An exposed isoleucine, sitting on a helix just past a pair of lysines, marks the site considered here on GpW protein from Alphaproteobacteria. Every judgement of binding below came from a prediction, and the structures too were computed rather than measured.

Target sequence: MSISSIIQIGGEDVDINAPCDVVTALKKRLIAVASGSSELIIRMGGEEVTFSKANVTQLKSLIADYEGQCARANGKGRQGRSRRLRFI

Starting minibinder: SEKVIVRISKKYFSKFLRKLREKRKGRSSSITYHPDDENNTVTITLPLKDYEDMISALADVIMEDDVDIEELGLKIRIVDDS

Computed backbone of the complex, before any changes:
């Protein structure tokens, strides 16, 4: 049986295999934390991590990781417009 | 119509505005802003339709290194301005 890898980001369910959706959810929570709205709790694989203004650097690192994954997913799904290489 | 109001430190305003314009290629760029010299902040008003671009631009500001969250002075609210 295939099991989807769903994590919770601030109470929203997100598929960890959809890294661009993870980035979107994490960025929304980054802004909420930065504006002083609340703490963010992320649950993944039986672990729980809490983010606040005091430790936002760890959240930034997580976002950077998923931004990289999202960029690779987009690159794999898109080719350049031409098969030719540059004449340079 | 609904609008988003963003208050941010003057220190980061120019970077935020630049990031916002990069996100909004289609230009609904009637951005209004009002500096507050006493608090060293700028209040920016955007249409609600720009909310996602605003979030992305703010995130880009924060993700660029050395941003002190305390210095950012960020406040956000959504208002209905009929």
């Amino acid at each position: 049986m295939s099991i989807s890898s769903i994590i919770q980001i601030g109470g929203e369910d997100v598929d960890i295999n959809a890294p661009c959706d993870v980035v979107t959810a994490l960025k929304k929570r980054l802004i909420a934390v930065a504006s002083g709205s609340s703490e963010l709790i992320i649950r993944m694989g039986g672990e729980e991590v809490t983010f606040s203004k005091a430790n936002v650097t760890q959240l930034k690192s997580l976002i950077a990781d998923y931004e990289g994954q999202c960029a690779r997913a987009n690159g794999k799904g898109r080719q350049g417009r031409s098969r030719r290489l540059r004449f340079i | 119509s609904e609008k988003v109001i963003v208050r941010i430190s003057k220190k980061y305003f120019s970077k935020f505005l630049r990031k916002l314009r990069e996100k909004r290629k289609g230009r609904s760029s009637s951005i209004t802003y009002h500096p507050d010299d006493e608090n060293n902040t700028v209040t920016i008003t955007l249409p609600l339709k720009d909310y996602e671009d605003m979030i992305s631009a703010l995130a880009d500001v924060i993700m660029e290194d050395d941003v002190d969250i305390e210095e950012l002075g960020l406040k956000i609210r959504i208002v209905d301005d009929s």

The 82-residue binder began with its second helix and the following loop against the target, close to that isoleucine, Ile31. All mutations were made in the binder. Each mutant was built from and compared with the reference, the best design up to that point.

## Mutant 1: Ile62Met

Binder Ile62, in the second helix, touched target Leu30 and Lys60, with a backbone hydrogen bond to the latter. Methionine here was expected to enhance affinity, and the mutant became the reference. Met62 lay against target Leu30 and Ala34, while binder Ala59 and Met63 also reached Leu30 and binder Asp66 formed a salt bridge with target Lys60. The longer, unbranched side chain probably let the helix settle onto this nonpolar patch.

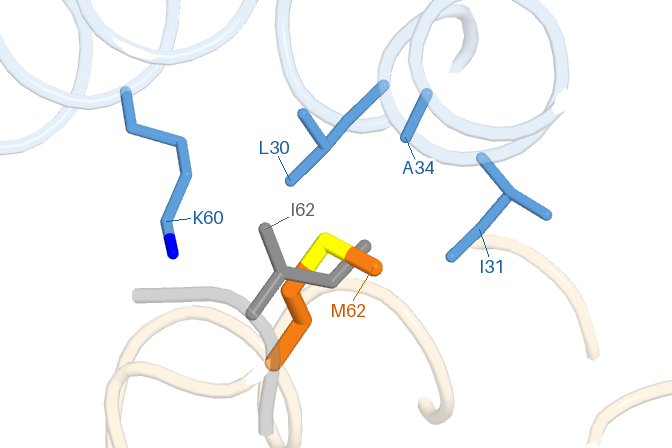
Ile62Met near target Leu30, Ile31, Ala34 and Lys60, with the old side chain in gray, the new one in orange and target residues in blue. Dashes in these pictures mark polar contacts in a single prediction; the text goes by what most predictions agree on, which may be fewer bonds.

## Mutant 2: Leu74His

In the binder's loop, Leu74 rested against target Ile31. A large loss of affinity was predicted for Leu74His. The histidine hydrogen-bonded to the backbone of Ile31 and touched target Ala34 and Ser35, but binder Ala59 lost target Leu30. A new hydrogen bond apparently could not make up for putting a polar ring on a greasy surface.

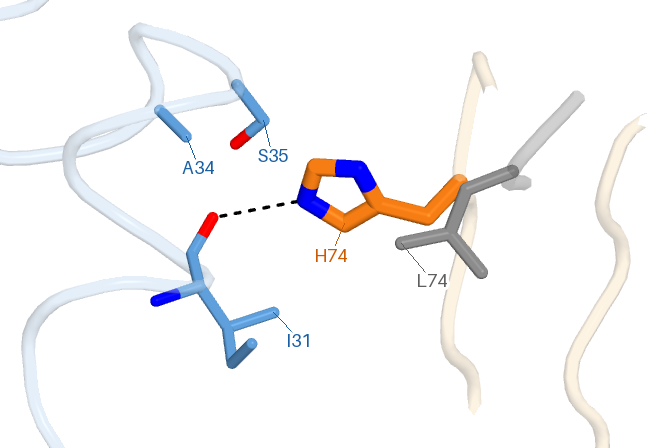
Leu74His with target Ile31, Ala34 and Ser35.

## Mutant 3: Ile55Trp, Met63Tyr and Ile69Ser

On the binder's helix, Ile55 touched target Lys28 and Ile31, and Met63 met target Leu30, Lys60, Ile63 and Ala64. Loop residue Ile69 covered target Ile31, Ala34 and Ser35. Together, the mutations were expected to reduce affinity sharply, and the binder could not be placed reliably. The aromatics may have crowded the interface, or serine may have left a gap, but these effects could not be separated.

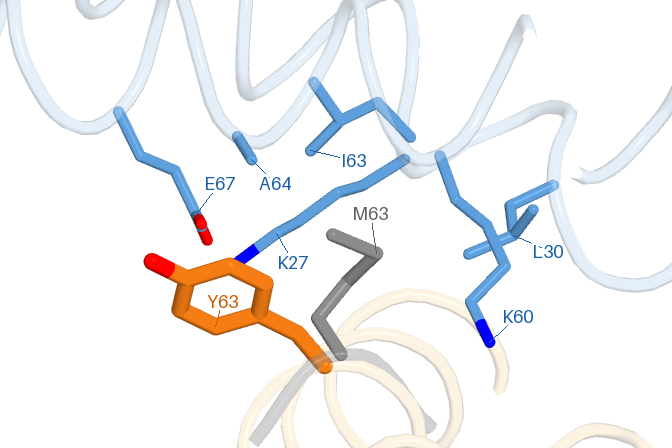
Met63Tyr, laid onto the reference pose, with target Lys27, Leu30, Lys60, Ile63, Ala64 and Glu67.

## Mutant 4: Val67Trp

Binder loop residue Val67 made a backbone hydrogen bond with target Lys60. With tryptophan, expected affinity fell steeply. Trp67 reached target Leu30, Ala34 and Val56, while binder Ala59 and Met63 both lost Leu30. The large ring seemed to win its contacts at the helix's expense.

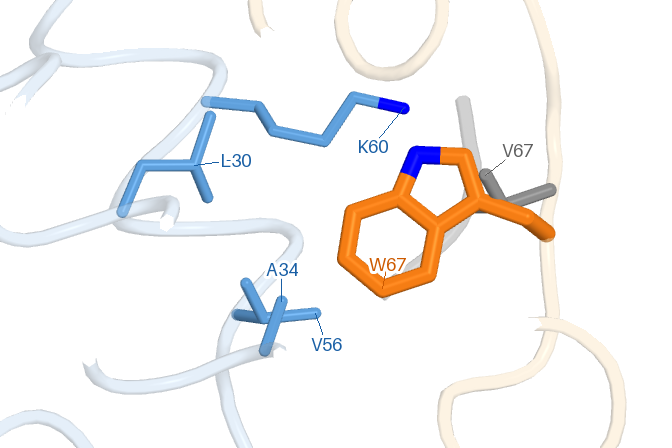
Val67Trp, with the old binder laid onto the new pose, beside target Leu30, Ala34, Val56 and Lys60.

## Mutant 5: Asp60Gln

Asp60, on the binder's helix, formed a salt bridge with target Lys27. Swapping it for glutamine was expected to reduce affinity greatly. Gln60 found no lasting partner, and binder Ala59 and Met63 slipped off target Leu30. A neutral amide cannot replace a charge pair, which had probably helped hold the helix in position.

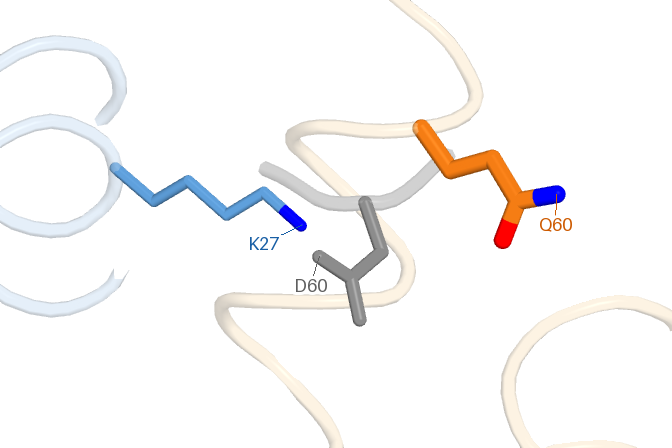
Asp60Gln with target Lys27.

## Mutant 6: Val67Phe

Binder Val67, with its backbone bond to target Lys60, was next changed to phenylalanine. This was expected to reduce affinity, though less severely than tryptophan. Phe67 only grazed Lys60, and binder Ala59 and Met63 again lost target Leu30. An aromatic ring here appeared to unsettle the neighbouring helix while offering little in return.

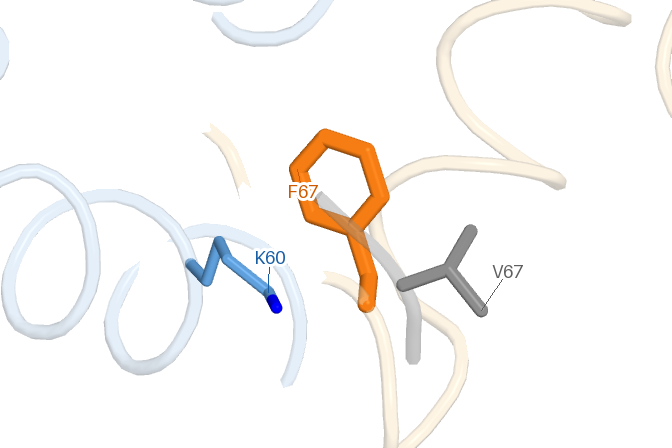
Val67Phe with target Lys60.

## Mutant 7: Glu52Asp, Ser56Ile and Ile69Val

Neither Glu52 nor Ser56 of the binder's helix consistently reached the target, while loop residue Ile69 touched target Ile31, Ala34 and Ser35. The combination was expected to enhance affinity and was carried forward as the reference. Asp52 formed a salt bridge with target Lys28, Ile56 lay along target Lys27 and Lys28, and Val69 kept Ala34 and Ser35. Lysine offers both a charged tip and a nonpolar stem, so an acid and an isoleucine plausibly suited this pair, although no mutation could be credited alone.

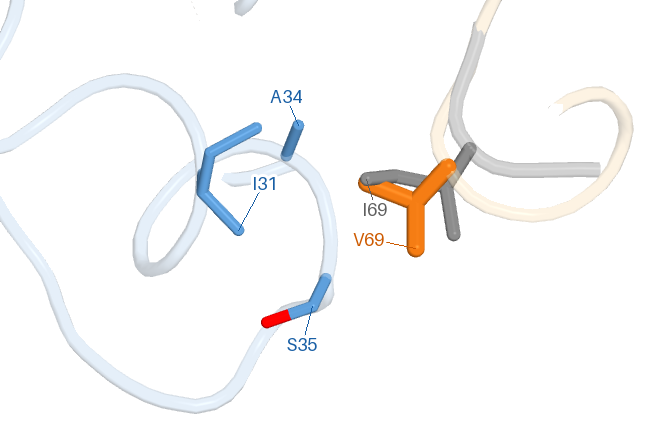
Ile69Val with target Ile31, Ala34 and Ser35.

## Mutant 8: Ile56Gln, Ala59Glu and Asp60Glu

These binder helix residues surrounded target Lys27. Ile56 also touched target Lys28, Ala59 also touched target Leu30, and Asp60 made the salt bridge, close to the like charge of target Glu67. The mutant was expected to bind far more weakly, and no dependable complex emerged. Glutamate may have been too large and polar for alanine's place, though the other mutations could also have contributed.

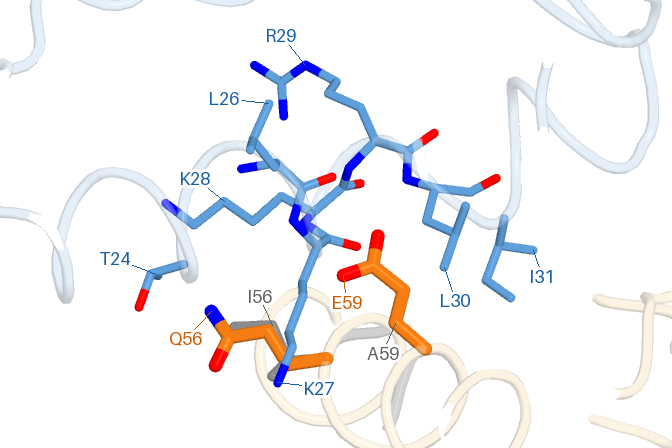
Ala59Glu and Ile56Gln, laid onto the reference pose, with target Thr24 and Leu26 through Ile31.

## Mutant 9: Ala59His

Binder Ala59, nestled against target Lys27 and Leu30, was now mutated alone. Histidine was expected to reduce affinity drastically, and the binder's placement became uncertain. The helix probably approached the target too closely here to admit a ring.

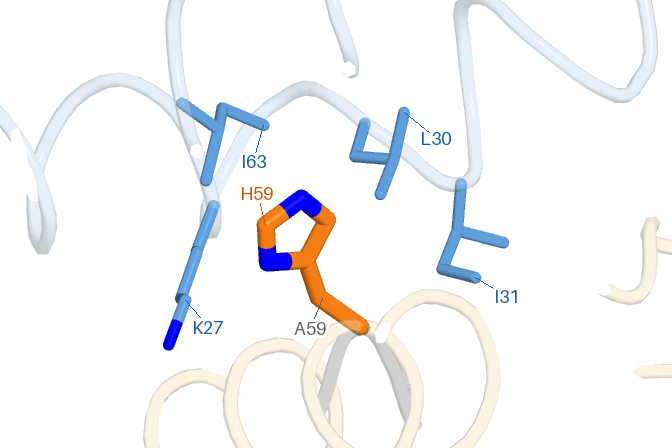
Ala59His, laid onto the reference pose, with target Lys27, Leu30, Ile31 and Ile63.

## Mutant 10: Ile56Leu

Binder Ile56 lay along target Lys27 and Lys28. Leucine left predicted affinity about the same, so the reference was retained. Leu56 kept both lysines and added target Thr24, while binder Asp52 lost its salt bridge to Lys28. Either aliphatic side chain seemed able to cover the lysine stems.

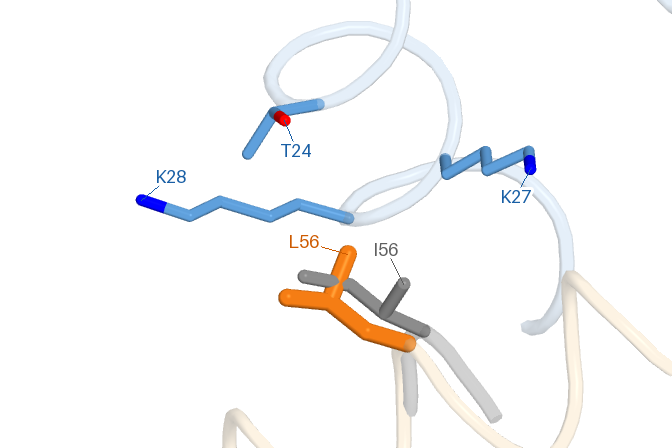
Ile56Leu with target Thr24, Lys27 and Lys28.

## Mutant 11: Val67Asp

Binder Val67 still made its backbone bond to target Lys60. Aspartate was expected to have little effect on affinity and was not adopted. Asp67 had no persistent target contact, and binder Asp66 lost its salt bridge, but binder Met62 and Asp65 gained backbone bonds to Lys60. Set beside the aromatic mutants, this suggested that bulk mattered more than polarity at this position.

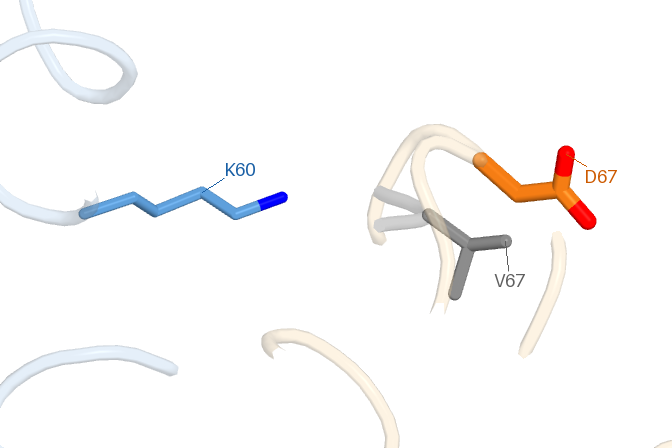
Val67Asp with target Lys60.

## Mutant 12: Asp52Trp, Ile56Glu and Ala59Arg

Along the binder's helix, Asp52 paired with target Lys28, Ile56 touched target Lys27 and Lys28, and Ala59 met Lys27 and target Leu30. A severe drop in affinity was expected, and the model gave no trustworthy arrangement of the chains. Arginine in a tight spot beside a lysine was one plausible cause, but a salt bridge partner and a nonpolar side chain had been removed too.

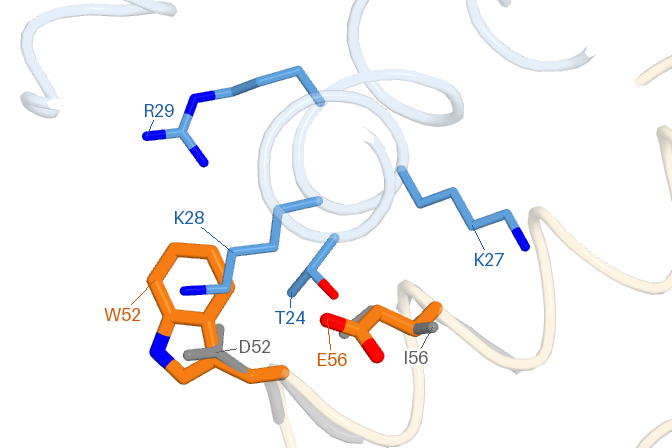
Asp52Trp and Ile56Glu, laid onto the reference pose, with target Thr24, Lys27, Lys28 and Arg29.

## Mutant 13: Leu58Pro

Leu58, within the binder's helix, leaned on target Ile31. Proline was expected to reduce affinity markedly, leaving the binding position unresolved. Lacking a backbone amide hydrogen, it probably disrupted the helix as well as removing leucine's nonpolar surface.

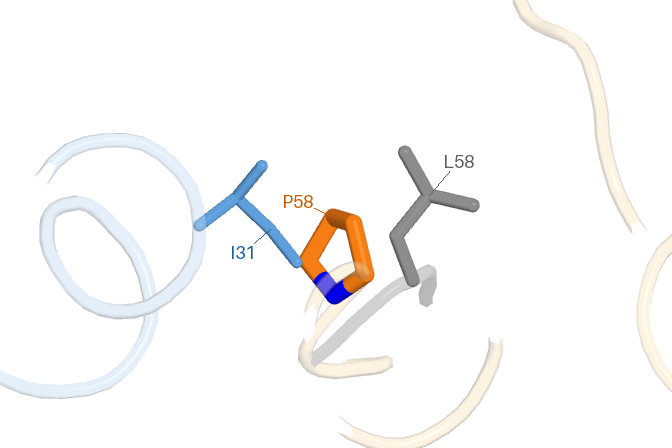
Leu58Pro, laid onto the reference pose, with target Ile31.

## Mutant 14: Met63Leu

Binder Met63 reached from the helix to target Leu30, Lys60, Ile63 and Ala64. Expected affinity was essentially unchanged with leucine, and methionine stayed. Leu63 kept all these partners except Ala64, suggesting that a medium-sized nonpolar side chain sufficed.

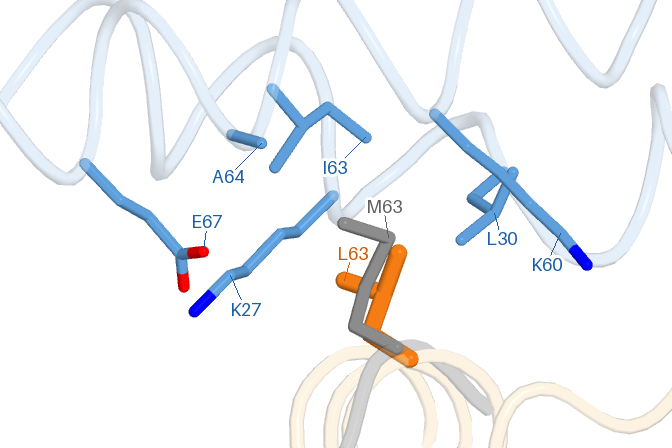
Met63Leu with target Lys27, Leu30, Lys60, Ile63, Ala64 and Glu67.

## Mutant 15: Ile55Asn

Ile55, in the binder's helix, touched target Lys28 and Ile31. Asparagine was expected to enhance affinity, making this mutant the new reference. Asn55 kept only Lys28, and binder Asp66 and Val67 lost their bonds to target Lys60. These contacts did not explain the gain, though a small polar residue may sit comfortably beside a lysine.

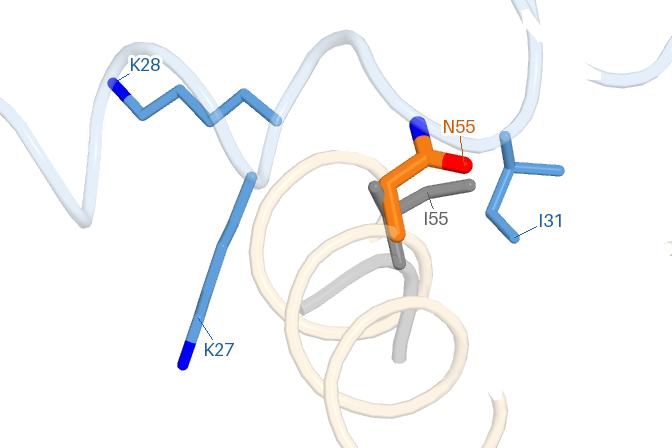
Ile55Asn with target Lys27, Lys28 and Ile31.

## Mutant 16: Ser82Gln

Ser82, at the binder's C terminus, had no stable contact with the target. Glutamine made no real difference to expected affinity and was not kept. It too stayed clear of the interface, which probably explained the lack of effect.

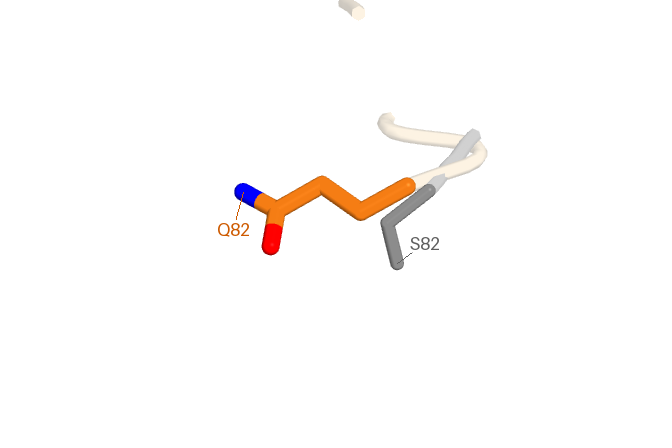
Ser82Gln, with no target residue close enough to be drawn.

## Mutant 17: Ile56Val, Met62Pro and Glu64Asn

In the binder's helix, Ile56 touched target Lys27 and Lys28, Met62 spanned target Leu30, Ile31, Ala34 and Lys60, and Glu64 had no regular partner. This set was expected to reduce affinity substantially. Val56 kept both lysines and Asn64 remained unengaged, but Pro62 only brushed Ile31 and Lys60. Proline was the likeliest cause, through lost packing and helix strain, although it was not tested alone.

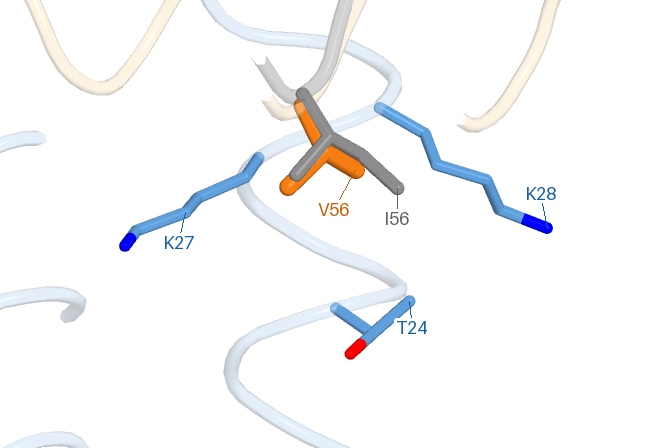
Ile56Val with target Thr24, Lys27 and Lys28.

## The resulting design

Mutant 15 was the best overall, carrying Glu52Asp, Ile55Asn, Ser56Ile, Ile62Met and Ile69Val. Its interface was modelled with confidence, and it was expected to bind far more strongly than the starting design.

Final sequence: SEKVIVRISKKYFSKFLRKLREKRKGRSSSITYHPDDENNTVTITLPLKDYDDMNIALADVMMEDDVDVEELGLKIRIVDDS

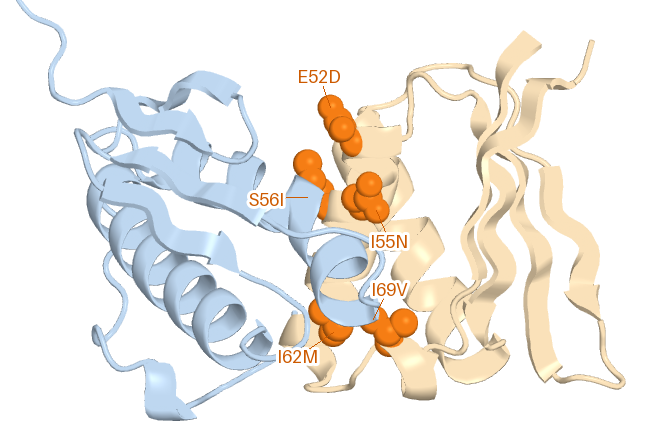
The final complex, with the target in pale blue, the binder in pale orange and side chains that differ from the start as orange spheres.

## What the predictions favored

The predictions favored an intact binder helix with aliphatic side chains over target Leu30, Ile31 and Ala34. That meant leucine at binder position 58, methionine at 62, methionine or leucine at 63, and a small alanine at 59. From the binder's loop, Val69 covered target Ala34 and Ser35, and Leu74 covered Ile31.

Around this core, the target's lysines called for acids at their tips and nonpolar cover along their stems. Binder Asp60, paired with target Lys27, had the clearest support. Isoleucine or leucine served at binder position 56, and asparagine was preferred to isoleucine at 55. The final model also paired binder Asp52 with target Lys28 and binder Glu70 with target Lys53, though neither was tested in isolation.

The predictions disfavored larger side chains at binder position 59, aromatics at 67, histidine at 74, loss of the charge at 60, and proline within the helix. Added contacts were no guarantee of higher predicted affinity, especially when the helix lost its hold on target Leu30.